# Mutating a nanobody against a Clavibacter zinc-ribbon protein

The target is a zinc-ribbon domain-containing protein from Clavibacter michiganensis, possibly just one domain of it.

Target sequence: MPEPVDAWWARRRWSRGLDVPYPVGAYREAWASFPVLIRQYHPDLNRGITLTQVPPAADVLLTWQCDVGHVFVATPEEQRRRPGRERRRSSWCPDVLLYKSGLALVGESGVPRWCRV

Starting nanobody: QVQLVESGGGVVQTGDSLMLSCTVSGHTSSIKSMGWFRQTPRKQREFVAAILVVTNAIIYGNSVKGRFTVSRDNAKNMVYLRMNSLKPEDTAVYFCAVGLDRDLYISSPESWDYWGQGTQVTVSS

Predicted complex (target, then binder):
């Protein structure tokens, strides 16, 4: 099971022997091909940890927010595997919104149009 | 099955503080989110605050941010809403809610799986 972000961060501090295991910007270039994910990531929802401090391959549960205000939990891998054109097509948005909210703007892929950027 | 019971509602004056409590019982190991909504007559339930259990993220509705604080006590299976600087506009029935899905649309009442009966908060001028 992927770890919650606070447990993941604490483990990395311990294993690297550093208060800040990854400096801001350490993974900036690794995230550069995912501009939608950069926009969806909010450090204040993730213990103040910036996305550039998280490897894209990290097995960690992060909190994200799409352009229409959905707040959801996903790993970097789950976010990078979203359907659509390339890794930049749309926000990952669980299908549950389509049925629970009644505010579905469904696109061709079944992903809500508001969550596709 | 999950059961939710709110308490702590009442009548207070503008500027007062009040703390609501929600006792959560039953099959609590499946809970992924805990939160509060409020409703006035003839309006939809408005999102107030939530804790996402998995990430411990805390989210507030815009109208209460900076005045309200949500918290939980895992040992007692309780969730709390501390409301400071209360205004007449905060008058509503307050509902505790829990969600079972990791992927939830926090401000949408339909995303939440279990609800309490509600507790009335009335803020006098």
């Amino acid at each position: 099971m992927p770890e919650p972000v606070d447990a993941w961060w604490a483990r990395r501090r311990w294993s690297r022997g550093l208060d800040v295991p990854y400096p801001v910007g350490a993974y900036r270039e690794a995230w550069a091909s995912f501009p939608v994910l950069i926009r969806q990531y909010h450090p204040d929802l993730n213990r103040g940890i910036t996305l550039t401090q998280v490897p894209p391959a990290a097995d960690v549960l992060l909190t994200w927010q799409c352009d229409v205000g959905h707040v959801f939990v996903a790993t970097p891998e789950e976010q990078r595997r979203r359907p659509g054109r390339e890794r930049r097509r749309s926000s990952w948005c669980p299908d549950v919104l389509l049925y629970k909210s009644g505010l579905a703007l469904v696109g061709e892929s079944g992903v809500p149009r508001w969550c596709r950027v | 099955q999950v059961q939710l019971v709110e308490s702590g509602g009442g009548v207070v004056q503008t500027g007062d503080s009040l703390m609501l409590s929600c006792t959560v019982s039953g099959h609590t190991s499946s809970i992924k989110s805990m939160g509060w909504f409020r409703q006035t007559p003839r309006k939809q339930r408005e999102f107030v605050a939530a804790i996402l259990v998995v990430t411990n993220a805390i989210i507030y509705g815009n109208s209460v941010k900076g005045r309200f604080t949500v918290s939980r006590d895992n040992a007692k299976n309780m969730v709390y809403l501390r409301m400071n600087s209360l205004k007449p506009e905060d008058t509503a029935v307050y509902f505790c809610a829990v969600g079972l899905d990791r992927d939830l649309y926090i401000s949408s009442p339909e995303s939440w799986d279990y609800w309490g009966q509600g507790t009335q908060v009335t803020v006098s001028s």

The site centres on target strand residues L62, T63 and G69 to V73, bordered by helices and loops that include D6, R47, L61, P94 and K100. The nanobody meets it with CDR2 and CDR3.

Numbering runs sequentially along each chain, and residues belong to the nanobody unless marked as the target's. All structures are modelled, and every effect comes from a computed assessment of the interface rather than a measurement.

Step 1. R102W/D103I, in CDR3, is predicted to be tolerated, leaving the starting design as the current lead. R102 gives up a salt bridge to target E78, while W102 meets target Y99 and I103 rests against target H70, F72, P94 and Y99. The added nonpolar contact may offset the lost charge pair.

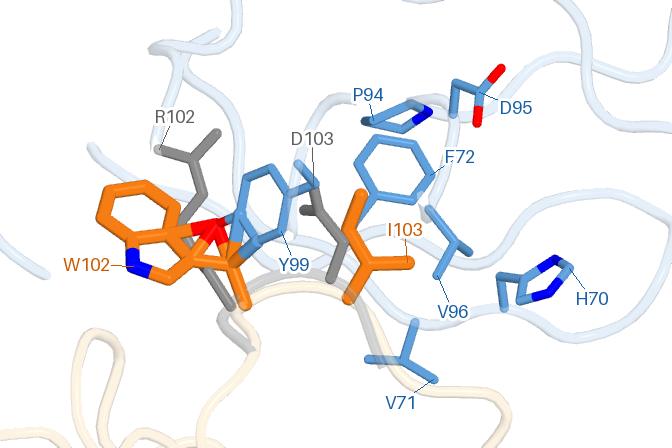
R102W/D103I near target H70, F72, P94 and Y99, with old side chains overlaid in gray, new ones in orange and target residues in blue. Dashes in these pictures mark polar contacts in a single prediction; the text counts only contacts that most of the models share.

Step 2. T55N/R102Y is predicted to bind worse. In CDR2, T55 lies against target L62 and V73 and hydrogen-bonds to target T63. Tyrosine cannot reproduce the salt bridge of R102, but with no reliable pose for the variant, the cause stays open.

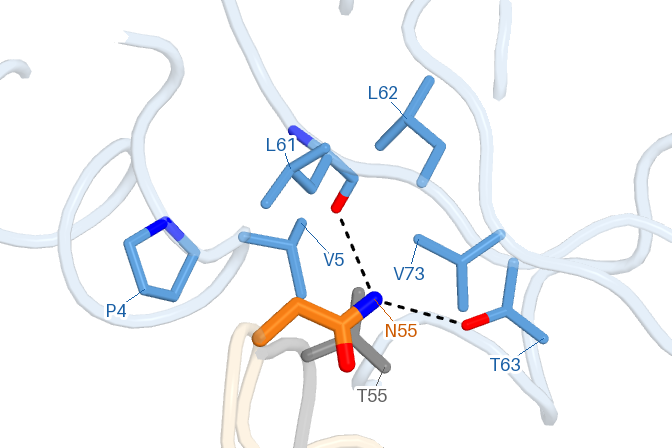
T55N among target L61, L62, T63 and V73.

Step 3. The CDR3 mutations D103E/Y105P/S111D are predicted to destabilize the complex. Of the original residues, only Y105 makes a firm contact, with target H70. Proline removes that aromatic ring and may distort the loop, though the new geometry is uncertain.

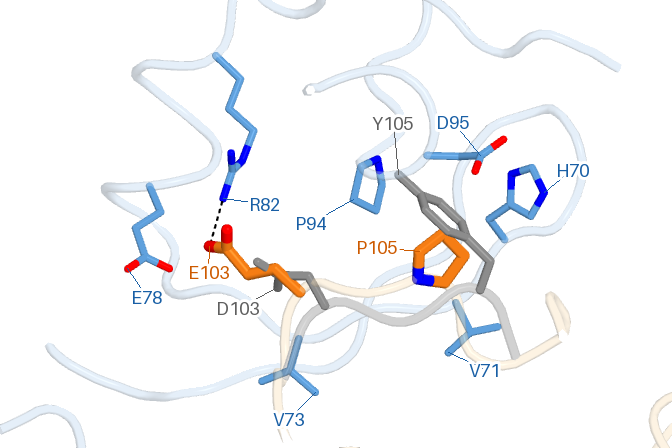
Y105P and D103E with target H70, V71, E78 and P94.

Step 4. T55Y/Y105F/S108L is expected to be a weaker binder. The variant cannot be placed confidently. S108 has no stable contact to lose, so one possibility is that tyrosine is too bulky for the spot T55 occupies beside target T63.

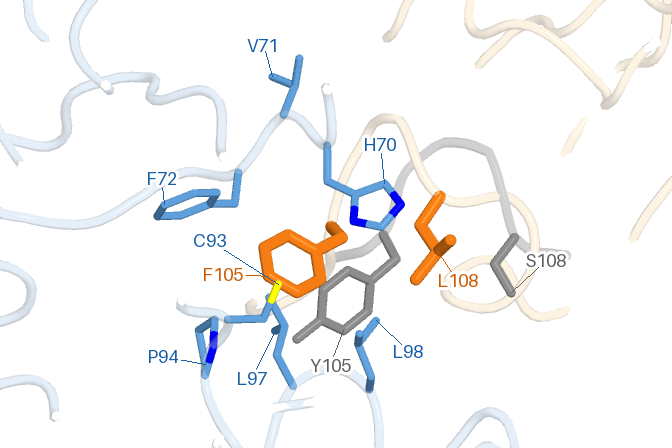
Y105F and S108L with target H70, F72, L97 and L98.

Step 5. Together, T55A/L104Y/Y105E are predicted to be damaging. Alanine lacks the hydroxyl of T55, glutamate replaces the ring lying on target H70, and tyrosine enlarges a CDR3 residue that only grazes the target. No dependable pose shows which matters.

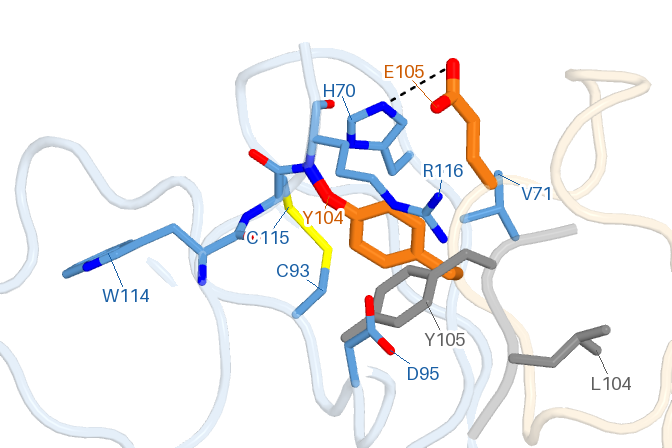
L104Y and Y105E near target H70, V71 and W114.

Step 6. T55N/D103A is predicted to bind better and becomes the current lead. N55 keeps the hydrogen bond to target T63, adds one to the backbone of target L61 and reaches target P4. A103 settles against target F72, which plausibly suits a methyl group better than a charge. Nearby, N56 gains a backbone hydrogen bond to target R47, while A57 leaves target T63. T55N also appeared in step 2, so its partner mutation evidently matters.

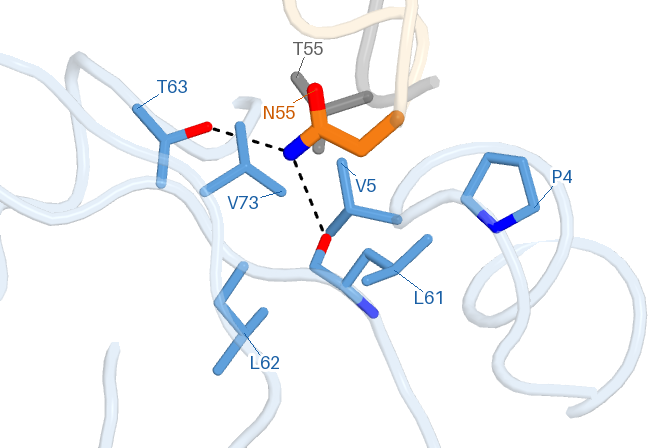
T55N with target P4, L61, T63 and V73.

Step 7. R102L/L104R is predicted to bind far more weakly. In the current lead, R102 forms salt bridges with target E78 and D95, and L104 pairs backbone to backbone with target V71. Leucine cannot make those bridges, and arginine may disturb the pairing, but the variant has no trustworthy pose.

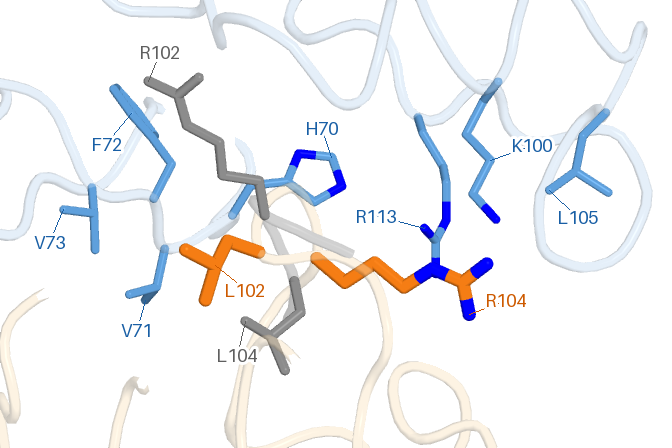
R102L/L104R overlaid on the earlier pose, near target H70, V71, F72 and V73.

Step 8. With N55S/L104V/Y105F, the nanobody is predicted to bind worse. V104 keeps the backbone pairing and F105 touches more of the target than tyrosine did. S55, however, loses both hydrogen bonds and contacts only target V73, suggesting that a loosened CDR2 outweighs any gain in CDR3.

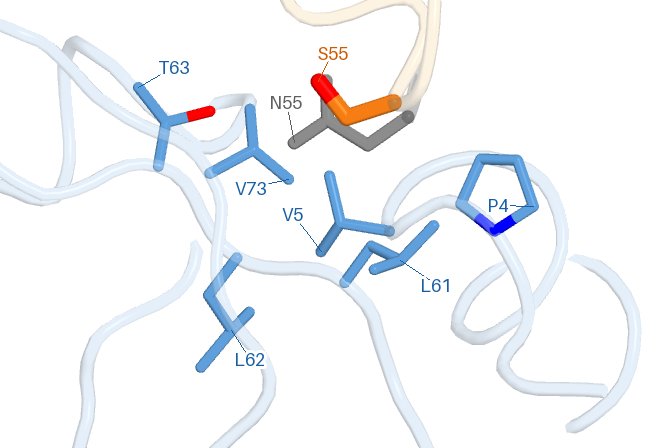
N55S beside target L61, T63 and V73.

Step 9. N55T/A103V/L104I is predicted to destabilize the complex. The pose shifts: V103 reaches target P94, but I104 loses the backbone bond to target V71 and R102 its bridge to target D95. T55 keeps the hydrogen bond to target T63 but not to target L61. Two adjacent β-branched residues may fit CDR3 poorly.

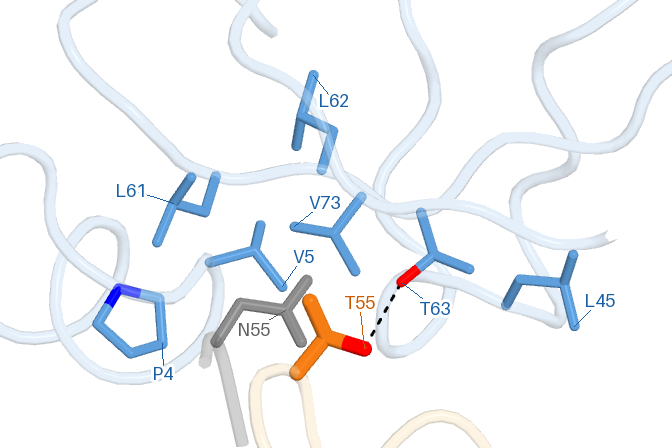
N55T among target L45, L62, T63 and V73.

Step 10. N56R/L104Y/S111F is expected to be a weaker binder. R56 forms a salt bridge with target D6, F111 leans on target R113 and Y104 retains the backbone pairing. Yet N55 leaves target P4, and the links from position 56 to target R47 and from R102 to target D95 disappear. These losses may outweigh the new contacts.

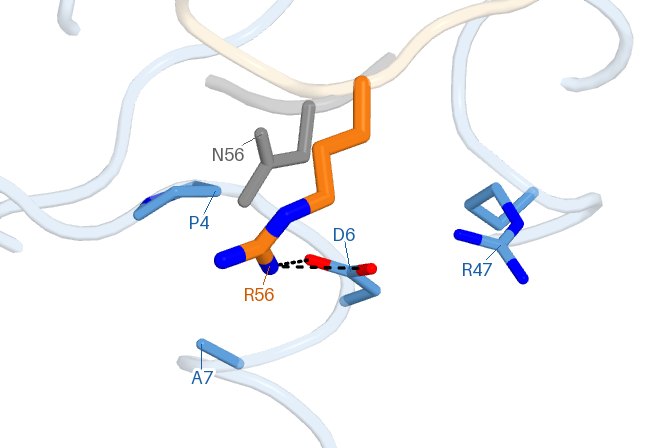
N56R with target P4, D6 and R47.

Step 11. V54G/Y105K is predicted to bind more tightly and is carried forward. In CDR2, glycine gives up most of valine's contact with target L61 and V73. The long, flexible K105 lies along target H70 and hydrogen-bonds to the backbone of target V117, while R102 gains target P94. Either lysine's reach or glycine's backbone freedom could be responsible.

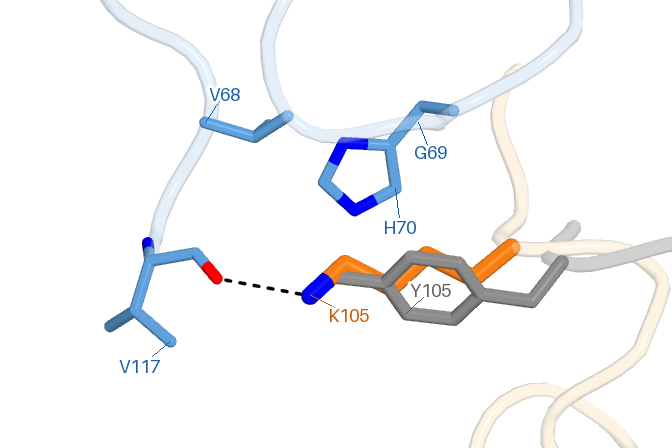
Y105K near target G69, H70 and V117.

Step 12. K32N/N55T/I58P is predicted to stabilize the complex, giving a new current lead. P58 rests on target R47, where isoleucine made no lasting contact. T55 nestles among target L61, L62, T63 and V73, keeping the bond to target T63, and N56 gains a hydrogen bond to target D6. Position 32, in CDR1, has no steady contact before or after. Proline may shape CDR2 favorably, although no variant tests it alone.

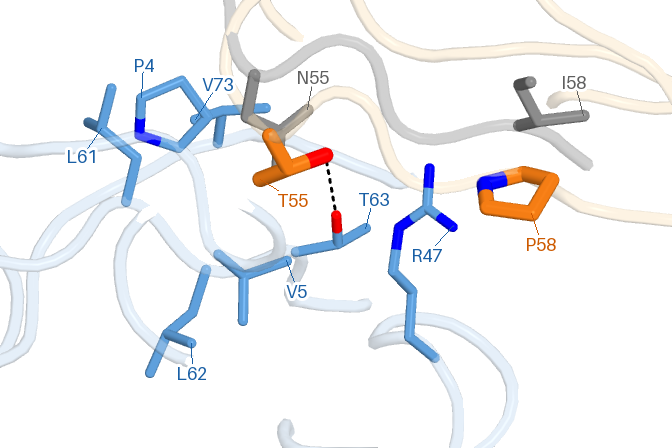
N55T and I58P with target R47, L61, T63 and V73.

Step 13. T55E/K105F is predicted to be severely damaging. No reliable pose emerges. Glutamate would bring a charge into the largely nonpolar surroundings of T55, a likely penalty, while the effect of phenylalanine beside target H70 is unresolved.

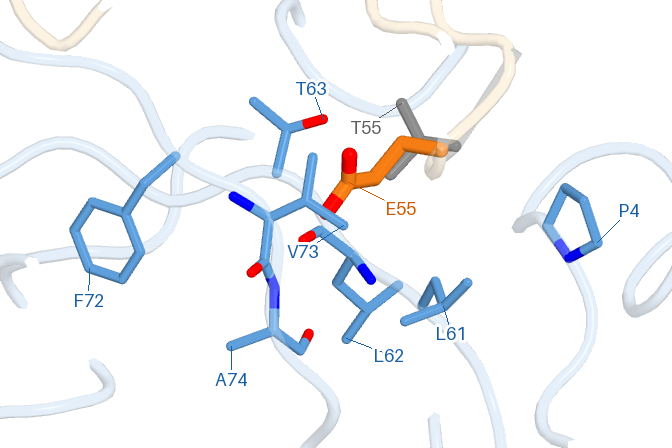
T55E overlaid on the earlier pose, among target L61, L62, T63 and V73.

Step 14. T55I/D113Y is predicted to bind much worse. Isoleucine is branched like threonine but has no hydroxyl for target T63, and tyrosine removes the salt bridge from D113, in CDR3, to target K100. The variant's placement is uncertain, and either change could contribute.

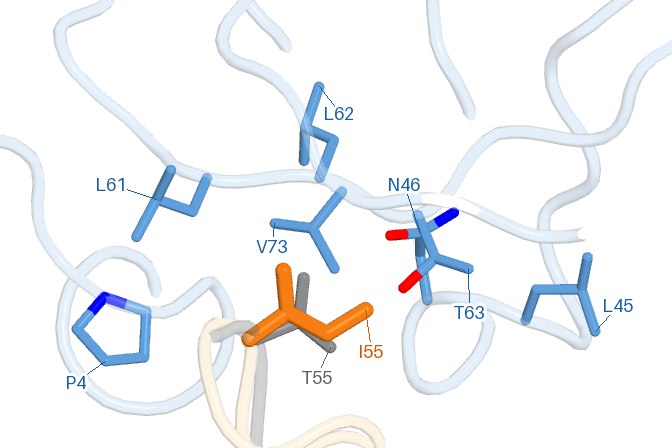
T55I overlaid on the earlier pose, near target L45, L62, T63 and V73.

Step 15. K105L/D113E is predicted to bind about as well as the current lead and is not adopted. L105 covers target G69 and H70, while both E113 and D101 lack the earlier bridges to target K100. Those bridges may be dispensable, or leucine may compensate for them.

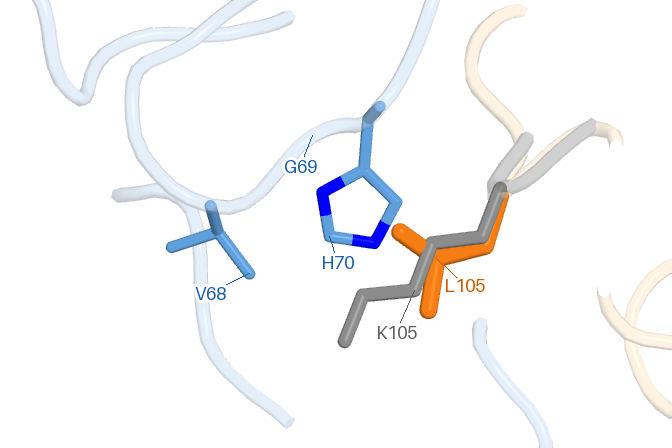
K105L beside target V68, G69 and H70.

Step 16. N56Y/R102S is expected to be a far weaker binder. Tyrosine replaces the compact amide bonded to target D6, and serine may be too short to reach target P94 as R102 does. Without a credible pose, both explanations are tentative.

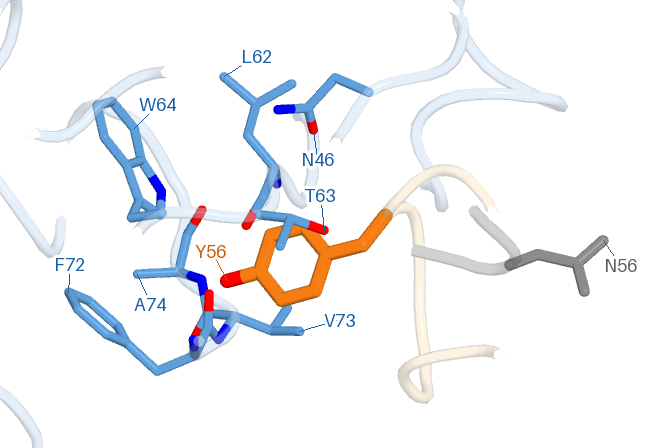
N56Y overlaid on the earlier pose, near target N46, T63 and V73.

Step 17. The CDR2 pair N56D/A57Y is predicted to destabilize the complex greatly. Y57 contacts target L45 and R47, but D56 disengages, T55 loses target T63 and P58 loses target R47. Repulsion between D56 and target D6, or crowding by tyrosine, may displace the loop.

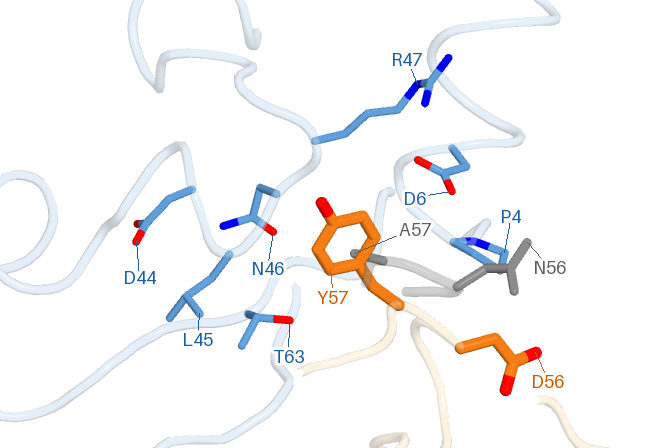
N56D/A57Y with target D6, L45, R47 and T63.

The best design comes from step 12 and carries K32N/V54G/I58P/D103A/Y105K, with position 55 back to threonine. It is predicted to bind far better than the start, and its interface is modelled with moderate confidence.

Final nanobody: QVQLVESGGGVVQTGDSLMLSCTVSGHTSSINSMGWFRQTPRKQREFVAAILVGTNAPIYGNSVKGRFTVSRDNAKNMVYLRMNSLKPEDTAVYFCAVGLDRALKISSPESWDYWGQGTQVTVSS

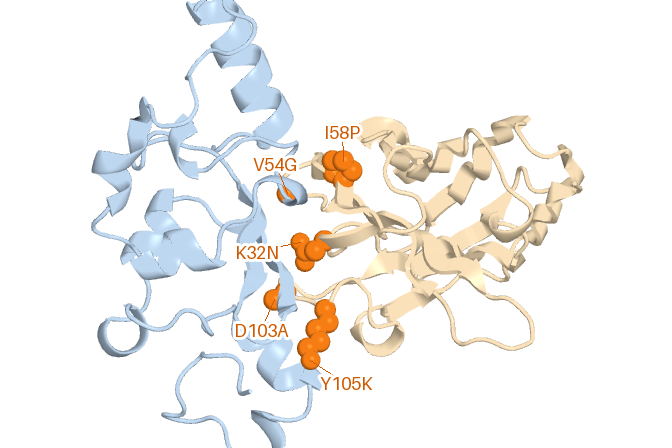
The final complex, with the target pale blue, the nanobody pale orange and side chains that differ from the start as orange spheres.

Because mutations always came in groups, the preferences at each position are inferences. In CDR2, the predictions favor threonine or asparagine at 55, hydrogen-bonded to target T63, and asparagine at 56, engaging target D6 and R47. Around them, L52, P58 and I59 supply nonpolar contact.

In CDR3, they favor a small alanine at 103 and leucine at 104, whose backbone pairs with target V71 while I106 rests on the same residue. Lysine or leucine suits position 105 against target H70. Arginine is retained at 102, although tryptophan is tolerated alongside D103I, and the bridges from D101 and D113 to target K100 appear negotiable.

The predictions argue most strongly against bulky, charged or purely nonpolar residues at 55, against replacing N56, and against changes that disturb the backbone pairing at 104.